# Mutations in an antibody Fv against Csm2

The target is the CRISPR system Cms protein Csm2 from Enterococcus italicus.

Target sequence: MELAKTKTGEMIDLNFARKVVEENKRVKDNRGRQEIVLFNGLTTSKLRNLLELINHVYTKVYNSDDTTLSEDVRDELEYLKVKFAYESGREPAVRTFIEKTYVDKLVDVVLKKNTKKIFLDYCKYFEALVAYAKFYRMGD

Starting Fv, with heavy and light chains each numbered sequentially: VH: QITLKESGPTLVKPTQTLTLTCTVSGFSLSTSVINWIRQPPGKALEWLGVIWGNGKKNYNAAFMSRLTITKDNSKNQVVLTMNNMDPVDTATYYCARIDLSNFIPALAYWGQGTLVTVSS VL: DIQMTQSPSSLSASVGDRVTITCKASQDVLLLLAWYQQKPGKAPKLLIYDISSRATGVPDRFSGSGYGTDFTFTISSLQPEDIATYFCQQLWDFPFTFGQGTKLEIK

Structure prediction before any mutation:
């Protein structure tokens, strides 16, 4: 998986997904009980809601035999960027998540390369973020 | 090189307590995720439980009443204790490590296993 | 508990054949699905994690795919050394359950 590079030249891959989740995790003491806080307050519910924005498009592409993205899928991806901007404007934790993980900017990379493979790699990257966030909370 | 090795008795009588030790090398238990799994002869793998780097534990509810997992980070040992053993508990017992440091949320490293027979 | 159901429970194939094993989860496990190979008398060996990622040193003939609750493990060209039992496992929620296994034999 080679999606893109960050501003500092790091490859955005599954190793980066783990690293960015770990770097944006802190432990909060709540009445003597330690809790994990991700991305300055991103909840598990919100994280699943963000993933759901992608699942609609994922299903169309996964079930397609094409090696490139259809015009309908490309339109859905353009609208996905609008949905990310909306959620970022509503909730600072979502804005932090999107900025640190590049999930909005990576949509532009997918649209430019225009392949089924790059889109599925993008989805796998997003799912890795969710999976690693869940694993870190399981170890609390 | 990463290794895990299970040790303990190979024969246990019904009602006795089984104690197995997983000795590890090549990594630190303080940052590692160690699971216990068993396999009755000719049957499927059964996940028993896990101990996390910080010492938190999660158990399979089916075994939770008689299962304890502990560790000693300085000795590189994870210990499985299972009370009230029964002949149906006859299985090969494995310890296995999840490698989150390399983004592998799966059992990437296994011990060779130790067969425990529960019989009169 | 999340139930993992494999099919078939056993199969025979010839060297060079394409082999497909399926695993169904009782609920969505997202990315957290792995495949293991277990040869007789040996510990399981991780082949595939995250649905489709090969573990280090695993030959290219082994692959995984899947979506939602339906997952597929494929050997593109069966080799004699691939005689084993294959297991899927979900790691989404406790207990981290395994499929019941698929025994693969060479004709």
């Amino acid at each position: 998986m080679e999606l893109a590079k960050t501003k500092t030249g790091e490859m955005i891959d599954l190793n980066f997904a783990r690293k960015v989740v770990e770097e944006n995790k802190r432990v909060k003491d709540n009445r003597g009980r330690q809790e994990i806080v991700l991305f300055n307050g991103l909840t598990t519910s919100k994280l699943r809601n963000l993933l759901e924005l992608i699942n609609h498009v994922y299903t169309k592409v996964y079930n397609s035999d094409d090696t490139t993205l259809s015009e309908d899928v490309r339109d859905e991806l353009e609208y996905l960027k609008v949905k990310f901007a909306y959620e970022s404007g509503r909730e600072p934790a979502v804005r932090t998540f999107i900025e640190k993980t590049y999930v909005d900017k990576l949509v532009d990379v997918v649209l430019k390369k225009n392949t089924k493979k790059i889109f599925l790699d993008y989805c796998k990257y997003f799912e890795a973020l969710v999976a690693y966030a869940k694993f870190y909370r399981m170890g609390d | 090189q990463i290794t895990l090795k299970e040790s303990g008795p190979t024969l246990v009588k019904p009602t006795q307590t089984l104690t197995l030790t997983c000795t590890v090398s090549g990594f630190s238990l303080s940052t590692s995720v160690i699971n216990w799994i068993r396999q009755p002869p000719g049957k499927a793998l059964e996940w028993l439980g896990v101990i996390w780097g910080n010492g938190k534990k999660n158990y399979n509810a089916a075994f939770m009443s008689r299962l304890t997992i502990t560790k000693d980070n300085s000795k590189n040992q994870v210990v499985l204790t299972m009370n009230n053993m029964d002949p149906v508990d006859t299985a090969t017992y494995y310890c296995a490590r999840i490698d989150l440091s390399n983004f592998i949320p799966a059992l990437a490293y296994w011990g060779q296993g130790t067969l425990v027979t529960v019989s009169s | 508990d999340i139930q993992m159901t494999q099919s078939p429970s056993s199969l025979s194939a010839s060297v060079g054949d394409r082999v497909t094993i399926t695993c169904k989860a009782s609920q969505d496990v997202l990315l957290l699905l792995a495949w293991y190979q277990q040869k007789p008398g040996k510990a399981p060996k991780l082949l595939i994690y995250d649905i489709s990622s090969r573990a280090t040193g695993v030959p290219d003939r082994f692959s995984g795919s899947g979506y939602g609750t339906d997952f597929t493990f494929t050997i593109s060209s069966l080799q004699p050394e691939d005689i084993a039992t294959y297991f899927c496992q979900q790691l989404w929620d406790f207990p981290f359950t395994f499929g019941q296994g698929t025994k693969l034999e060479i004709k």

All structures are computed, and each change in binding reflects a model's assessment of the predicted interface rather than a measurement.

## 1. Heavy W52L, L100W and P105M

The first variant mutates the heavy chain from W to L at position 52, L to W at 100 and P to M at 105, and predicted binding is weaker. All three original residues pack against target F135, with heavy W52 also covering target M138 and G139. The model cannot place the variant reliably. Reshaping so much of the surface around one aromatic ring may spoil the fit, and the starting design remains the parent sequence.

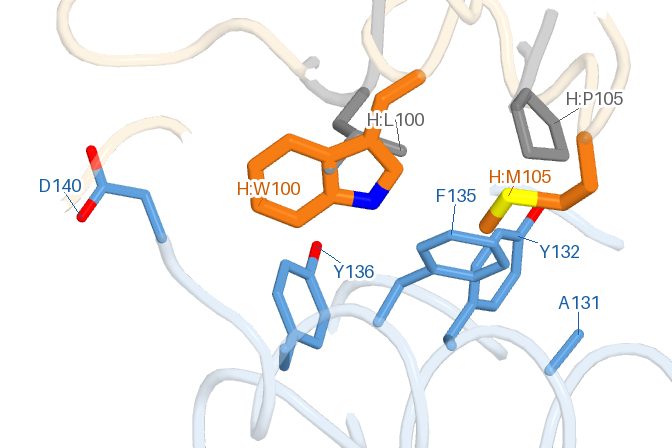
Heavy L100W and P105M near target Y132, F135 and Y136, with old side chains gray, new ones orange and target residues blue. The close-ups each come from a single predicted structure, whose polar contacts are dashed; only those that persist from model to model count as bonds in the text.

## 2. Light W92F and F94L

Changing W to F at light position 92 and F to L at 94 makes predicted binding slightly stronger. Both smaller CDR-L3 residues keep their roles: light F92 packs against target K134 and hydrogen-bonds to it through the backbone, while light L94 touches target M138. Between them, light D93 gains a salt bridge to target K134, which may explain the improvement. Both mutations are carried forward.

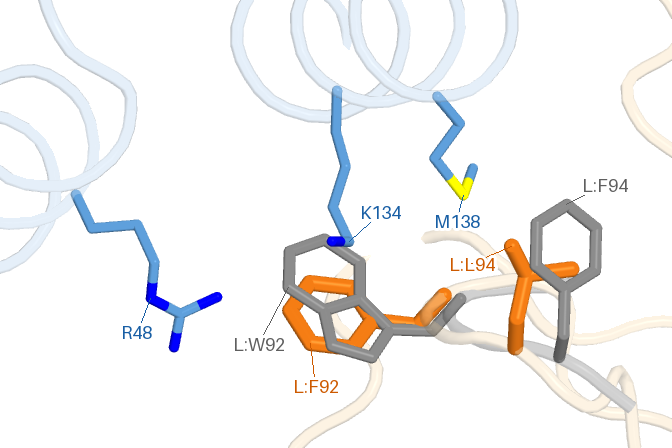
Light W92F and F94L with target R48, K134 and M138.

## 3. Heavy F103W, light L30Q and F92E

With F to W at heavy position 103, L to Q at light 30 and F to E at light 92, predicted binding is far weaker. In the parent sequence, heavy F103 rests on target R18 and Y132, light L30 on target L51 and V130, and light F92 on target K134. No dependable complex emerges, so the cost of a larger ring cannot be separated from that of two polar replacements. The variant is discarded.

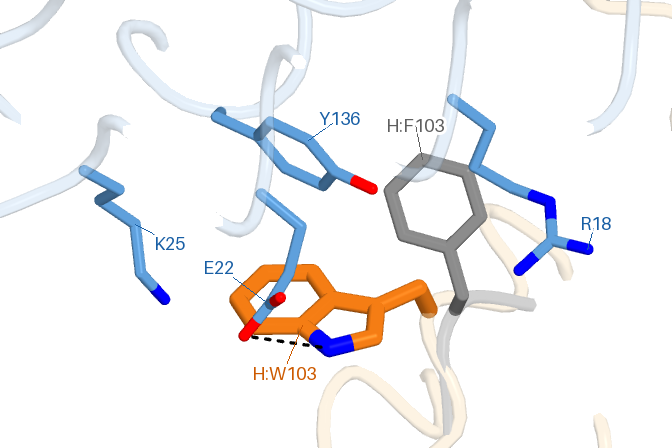
Heavy F103W near target R18, E22, K25 and Y136, with the parent overlaid on the new pose.

## 4. Heavy K56Y, light L30Y and D93S

This variant combines K to Y at heavy position 56, L to Y at light 30 and D to S at light 93. Predicted binding weakens sharply, and none is kept. Heavy K56 normally hydrogen-bonds to the backbone of target M138, and light L30 meets a hydrophobic patch. Serine cannot reproduce the salt bridge from light D93 to target K134, but the new arrangement is too uncertain to identify a cause.

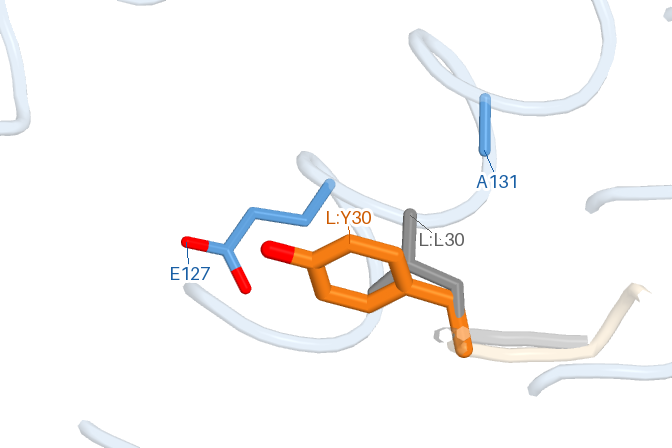
Light L30Y beside target E127 and A131, with the parent superimposed on the new pose.

## 5. Light L30V and F96V

Mutating L to V at light position 30 and F to V at 96 leaves predicted binding about the same. Light V30 still touches target L51 and V130 and adds E127, whereas light V96 loses the phenylalanine's contact with target M138. New contacts elsewhere, including heavy F103 against target F135 and Y136, may compensate. The parent sequence stands.

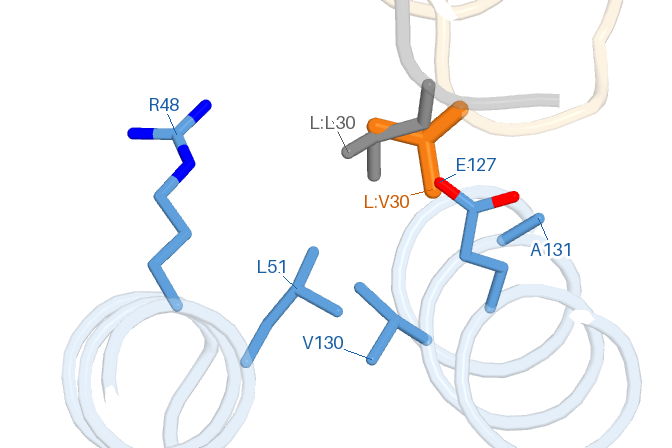
Light L30V among target L51, E127 and V130.

## 6. Light F92Q and D93E

F to Q at light position 92, together with D to E at 93, makes little difference to predicted binding. Both new residues only graze target K134, giving up the hydrogen bond and salt bridge. Heavy N54 meanwhile gains contacts with target R33 and Q34, perhaps offsetting those losses. Conserving a charge evidently need not conserve its salt bridge. Neither mutation is retained.

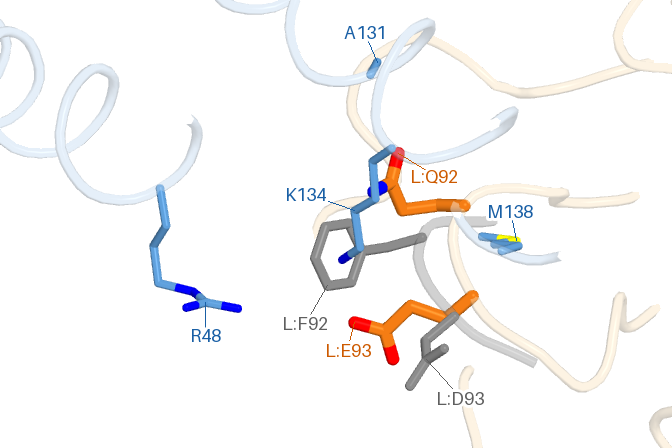
Light F92Q and D93E near target A131, K134 and M138.

## 7. Heavy F103M, light F92V and F96V

Three rings are removed, by F to M at heavy position 103 and F to V at light 92 and 96, and predicted binding is much weaker. The parent's rings contact target R18, Y132, K134 and M138, while the variant finds no convincing placement. Since light V96 is tolerated in variant 5, the other mutations or the combined loss of bulk are likelier causes. The parent sequence is unchanged.

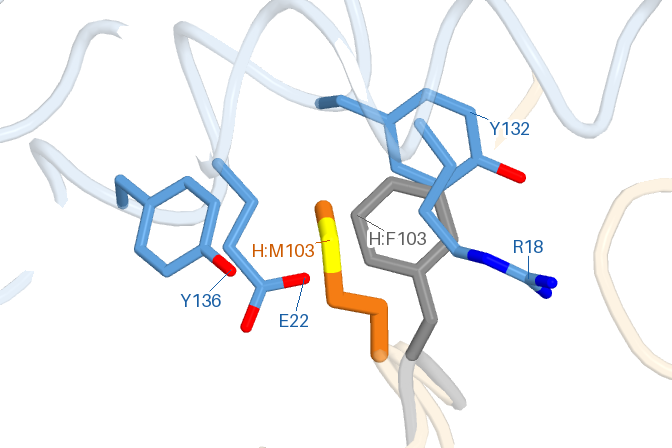
Heavy F103M with target R18, E22, Y132 and Y136, the parent laid over the new pose.

## 8. Heavy F103G and light L94F

After F to G at heavy position 103 and L to F at light 94, predicted binding is essentially level. Heavy G103 trades packing against target R18 and Y132 for a hydrogen bond from its backbone to target E22. Light F94 still meets target M138, although light D93 loses its salt bridge. The ring at heavy 103 thus appears dispensable, but the variant is not adopted.

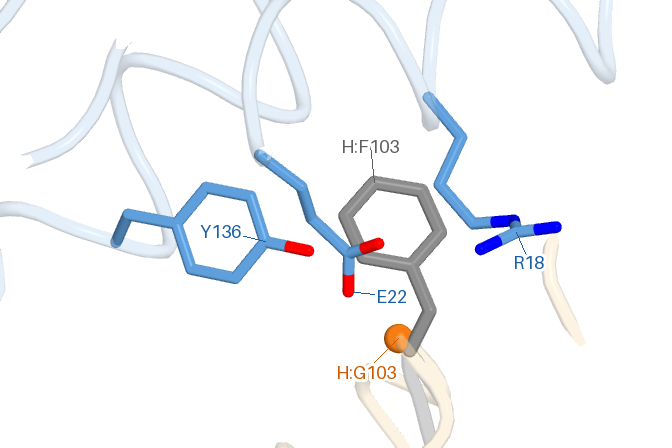
Heavy F103G near target R18, E22 and Y136, with the parent aligned to the new pose.

## 9. Light L31F, S52D and D93W

The light chain takes L to F at position 31, S to D at 52 and D to W at 93, giving far weaker predicted binding. Beforehand, light L31 lies against target K124, E127 and A128, light S52 hydrogen-bonds to target K124, and light D93 pairs with target K134. The added rings might crowd this helix, though the model offers no trustworthy structure to check. All three mutations are dropped.

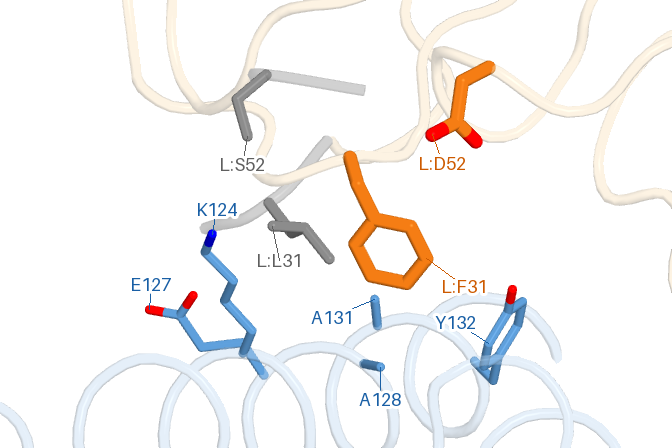
Light L31F and S52D alongside target K124, E127 and A128.

## 10. Heavy N54S and P105I, light L31P

Here N to S at heavy position 54 and P to I at heavy 105 accompany L to P at light 31. Predicted binding is far stronger, and this becomes the parent sequence. Heavy S54 preserves the hydrogen bond to the backbone of target G139. Heavy I105 keeps contact with target F135 and adds Y132. Light P31 leaves target K124 and E127, stays on A128 and also reaches Y132, as does light L32. Closer hydrophobic packing around this tyrosine plausibly explains the gain, though no single mutation can be credited.

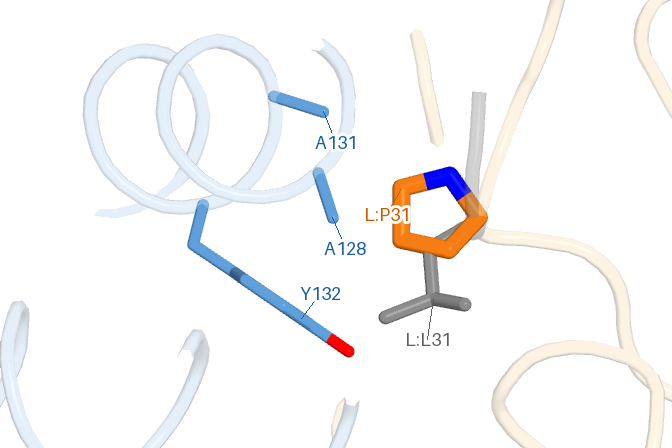
Light P31 replacing L31 beside target A128, A131 and Y132, with the parent overlaid on the new pose.

## 11. Heavy K56H, light L32Y and D50L

Introducing K to H at heavy position 56, L to Y at light 32 and D to L at light 50 greatly weakens predicted binding. In the parent sequence, which is kept, heavy K56 engages the target's C-terminal residues and light L32 packs against target A131, Y132 and F135. Light D50 forms a salt bridge with target R18 and a hydrogen bond with Y132, neither possible for leucine. Disturbing the tyrosine's surroundings may contribute, but the variant's orientation is unresolved.

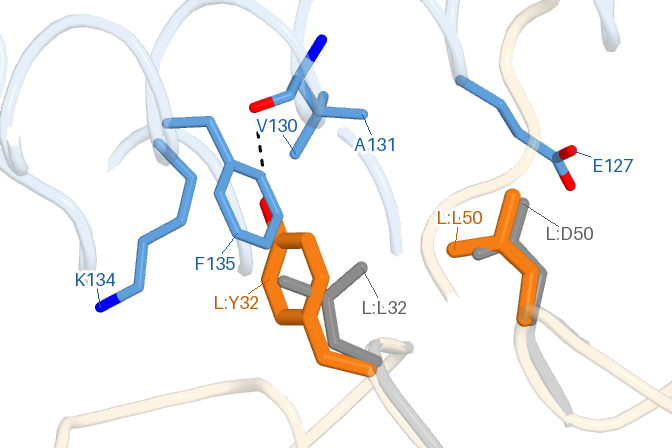
Light L32Y and D50L with target A131, K134 and F135, the parent superimposed on the new pose.

## 12. Heavy I105F, light P31L and F92W

I to F at heavy position 105 joins two light-chain reversions, P to L at 31 and F to W at 92. Predicted binding is weaker, so the parent sequence stays. Each larger residue keeps its partners, with heavy F105 adding target Y136 and light L31 adding target L14 and K124. Light Y67 loses its packing against target K124, but the contacts do not clearly explain the decline.

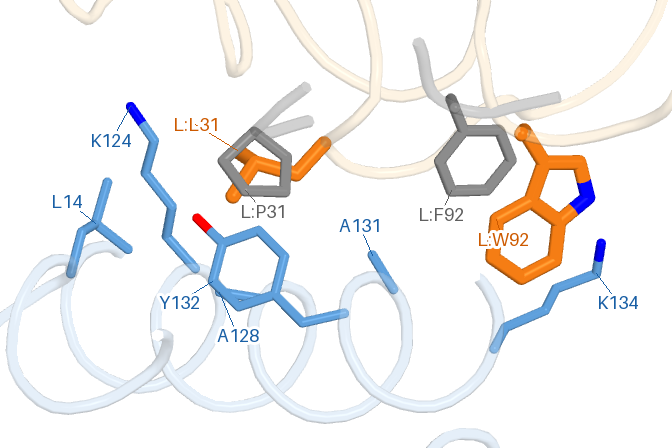
Light P31L and F92W among target L14, K124, A128, Y132 and K134.

## 13. Light L30F

A single mutation, L to F at light position 30, strengthens predicted binding and is carried forward. The ring keeps leucine's contacts with target K124 and E127 and extends to A128. Light Y67, in the framework, gains packing and a hydrogen bond with target E127. The benefit belongs to this mutation, probably because a broad ring covers the alanine and the nonpolar stems of the charged side chains.

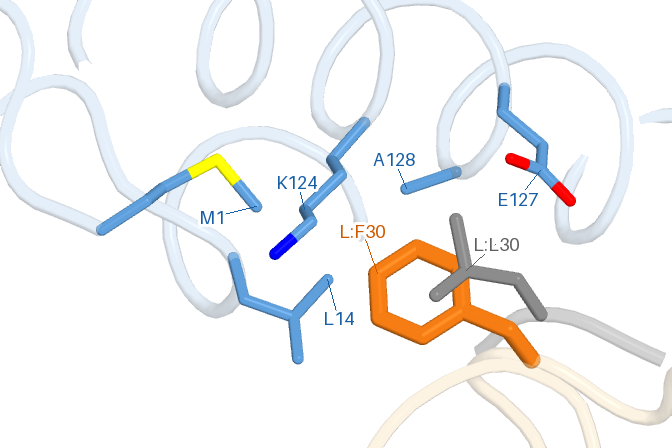
Light L30F beside target K124, E127 and A128.

## 14. Heavy S32A, G53E and F103G

The heavy chain changes from S to A at position 32, G to E at 53 and F to G at 103. Stronger predicted binding follows, and all three enter the parent sequence. Heavy E53 forms a salt bridge with target K25 where glycine has no lasting contact, a plausible source of the gain. Heavy G103 sheds packing against target R18, K19 and E22 but keeps its backbone hydrogen bond to R18. Heavy position 32 has no stable partner before or after. Elsewhere, heavy I105 reaches target Y136, and light D50 loses its salt bridge.

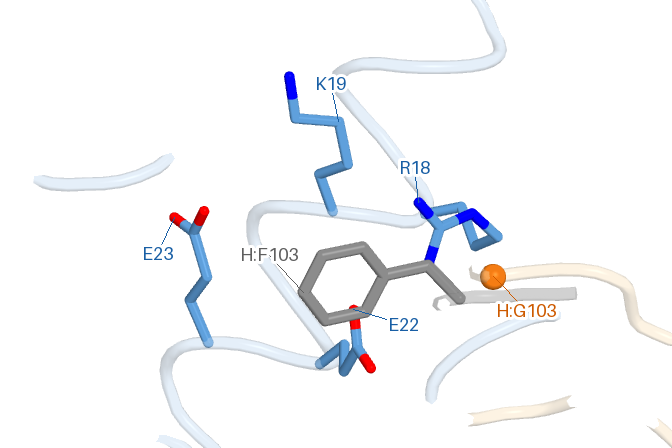
Heavy F103G next to target R18, K19, E22 and E23.

## 15. Heavy K56N, light D50Y and F96V

With K to N at heavy position 56, D to Y at light 50 and F to V at light 96, predicted binding is much weaker. The Fv shifts on the target. The shorter heavy N56 loses the hydrogen bonds to the backbone of target M138 and D140, light Y50 moves from target Y132 to A131, and light V96 no longer holds target F135 or M138. New contacts from heavy V33 and L100 apparently cannot compensate, and the variant is set aside.

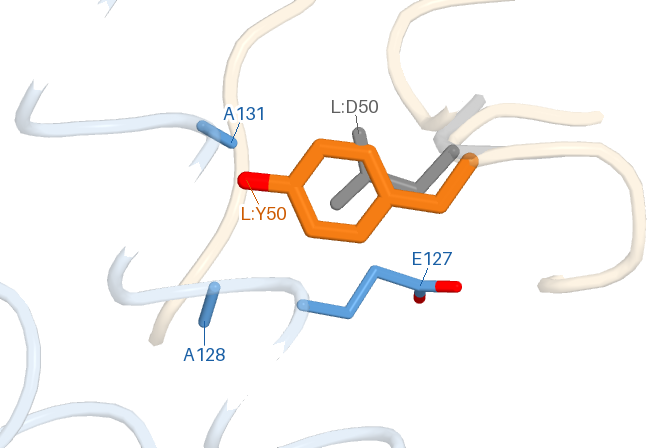
Light D50Y near target E127, A128 and A131, with the parent laid over the new pose.

## The final design and what Csm2 favors

Variant 14 is the best overall, with a confidently modelled interface and far stronger predicted binding than the start.

Final sequence: VH: QITLKESGPTLVKPTQTLTLTCTVSGFSLSTAVINWIRQPPGKALEWLGVIWESGKKNYNAAFMSRLTITKDNSKNQVVLTMNNMDPVDTATYYCARIDLSNGIIALAYWGQGTLVTVSS VL: DIQMTQSPSSLSASVGDRVTITCKASQDVFPLLAWYQQKPGKAPKLLIYDISSRATGVPDRFSGSGYGTDFTFTISSLQPEDIATYFCQQLFDLPFTFGQGTKLEIK

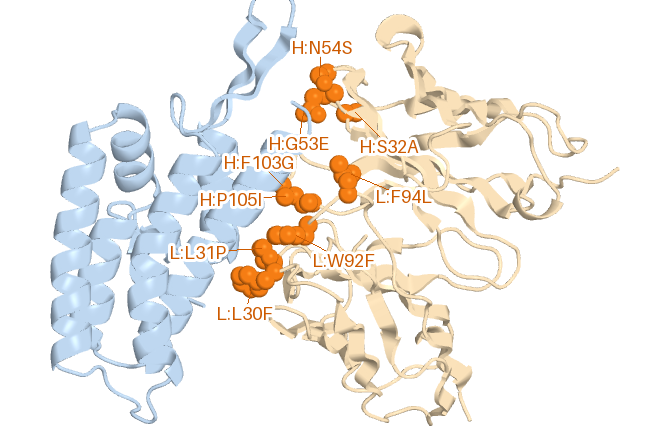
The final complex, with Csm2 pale blue, the Fv pale orange and side chains that differ from the start as orange spheres.

The predictions favor hydrophobic enclosure of target Y132, F135 and M138, supplied by heavy W52, I98, L100 and I105 and light P31, L32, L94 and F96. Phenylalanine at light 30, against target K124, E127 and A128, is the only gain isolated by a single mutation.

Around this core, the favored design places acidic residues at heavy 53 and light 93 opposite target K25 and K134, respectively, and phenylalanine at light 92 against target A131 and K134. Light D50 hydrogen-bonds to target Y132, while a small polar residue at heavy 54 and lysine at heavy 56 engage the target's C-terminal backbone. Heavy 103 can work through its backbone alone.

The predictions argue against stripping several aromatic rings at once or enlarging core residues merely to add contacts. Every variant replacing heavy K56 or light D50 also has far weaker predicted binding, although each carries other mutations that may share the blame.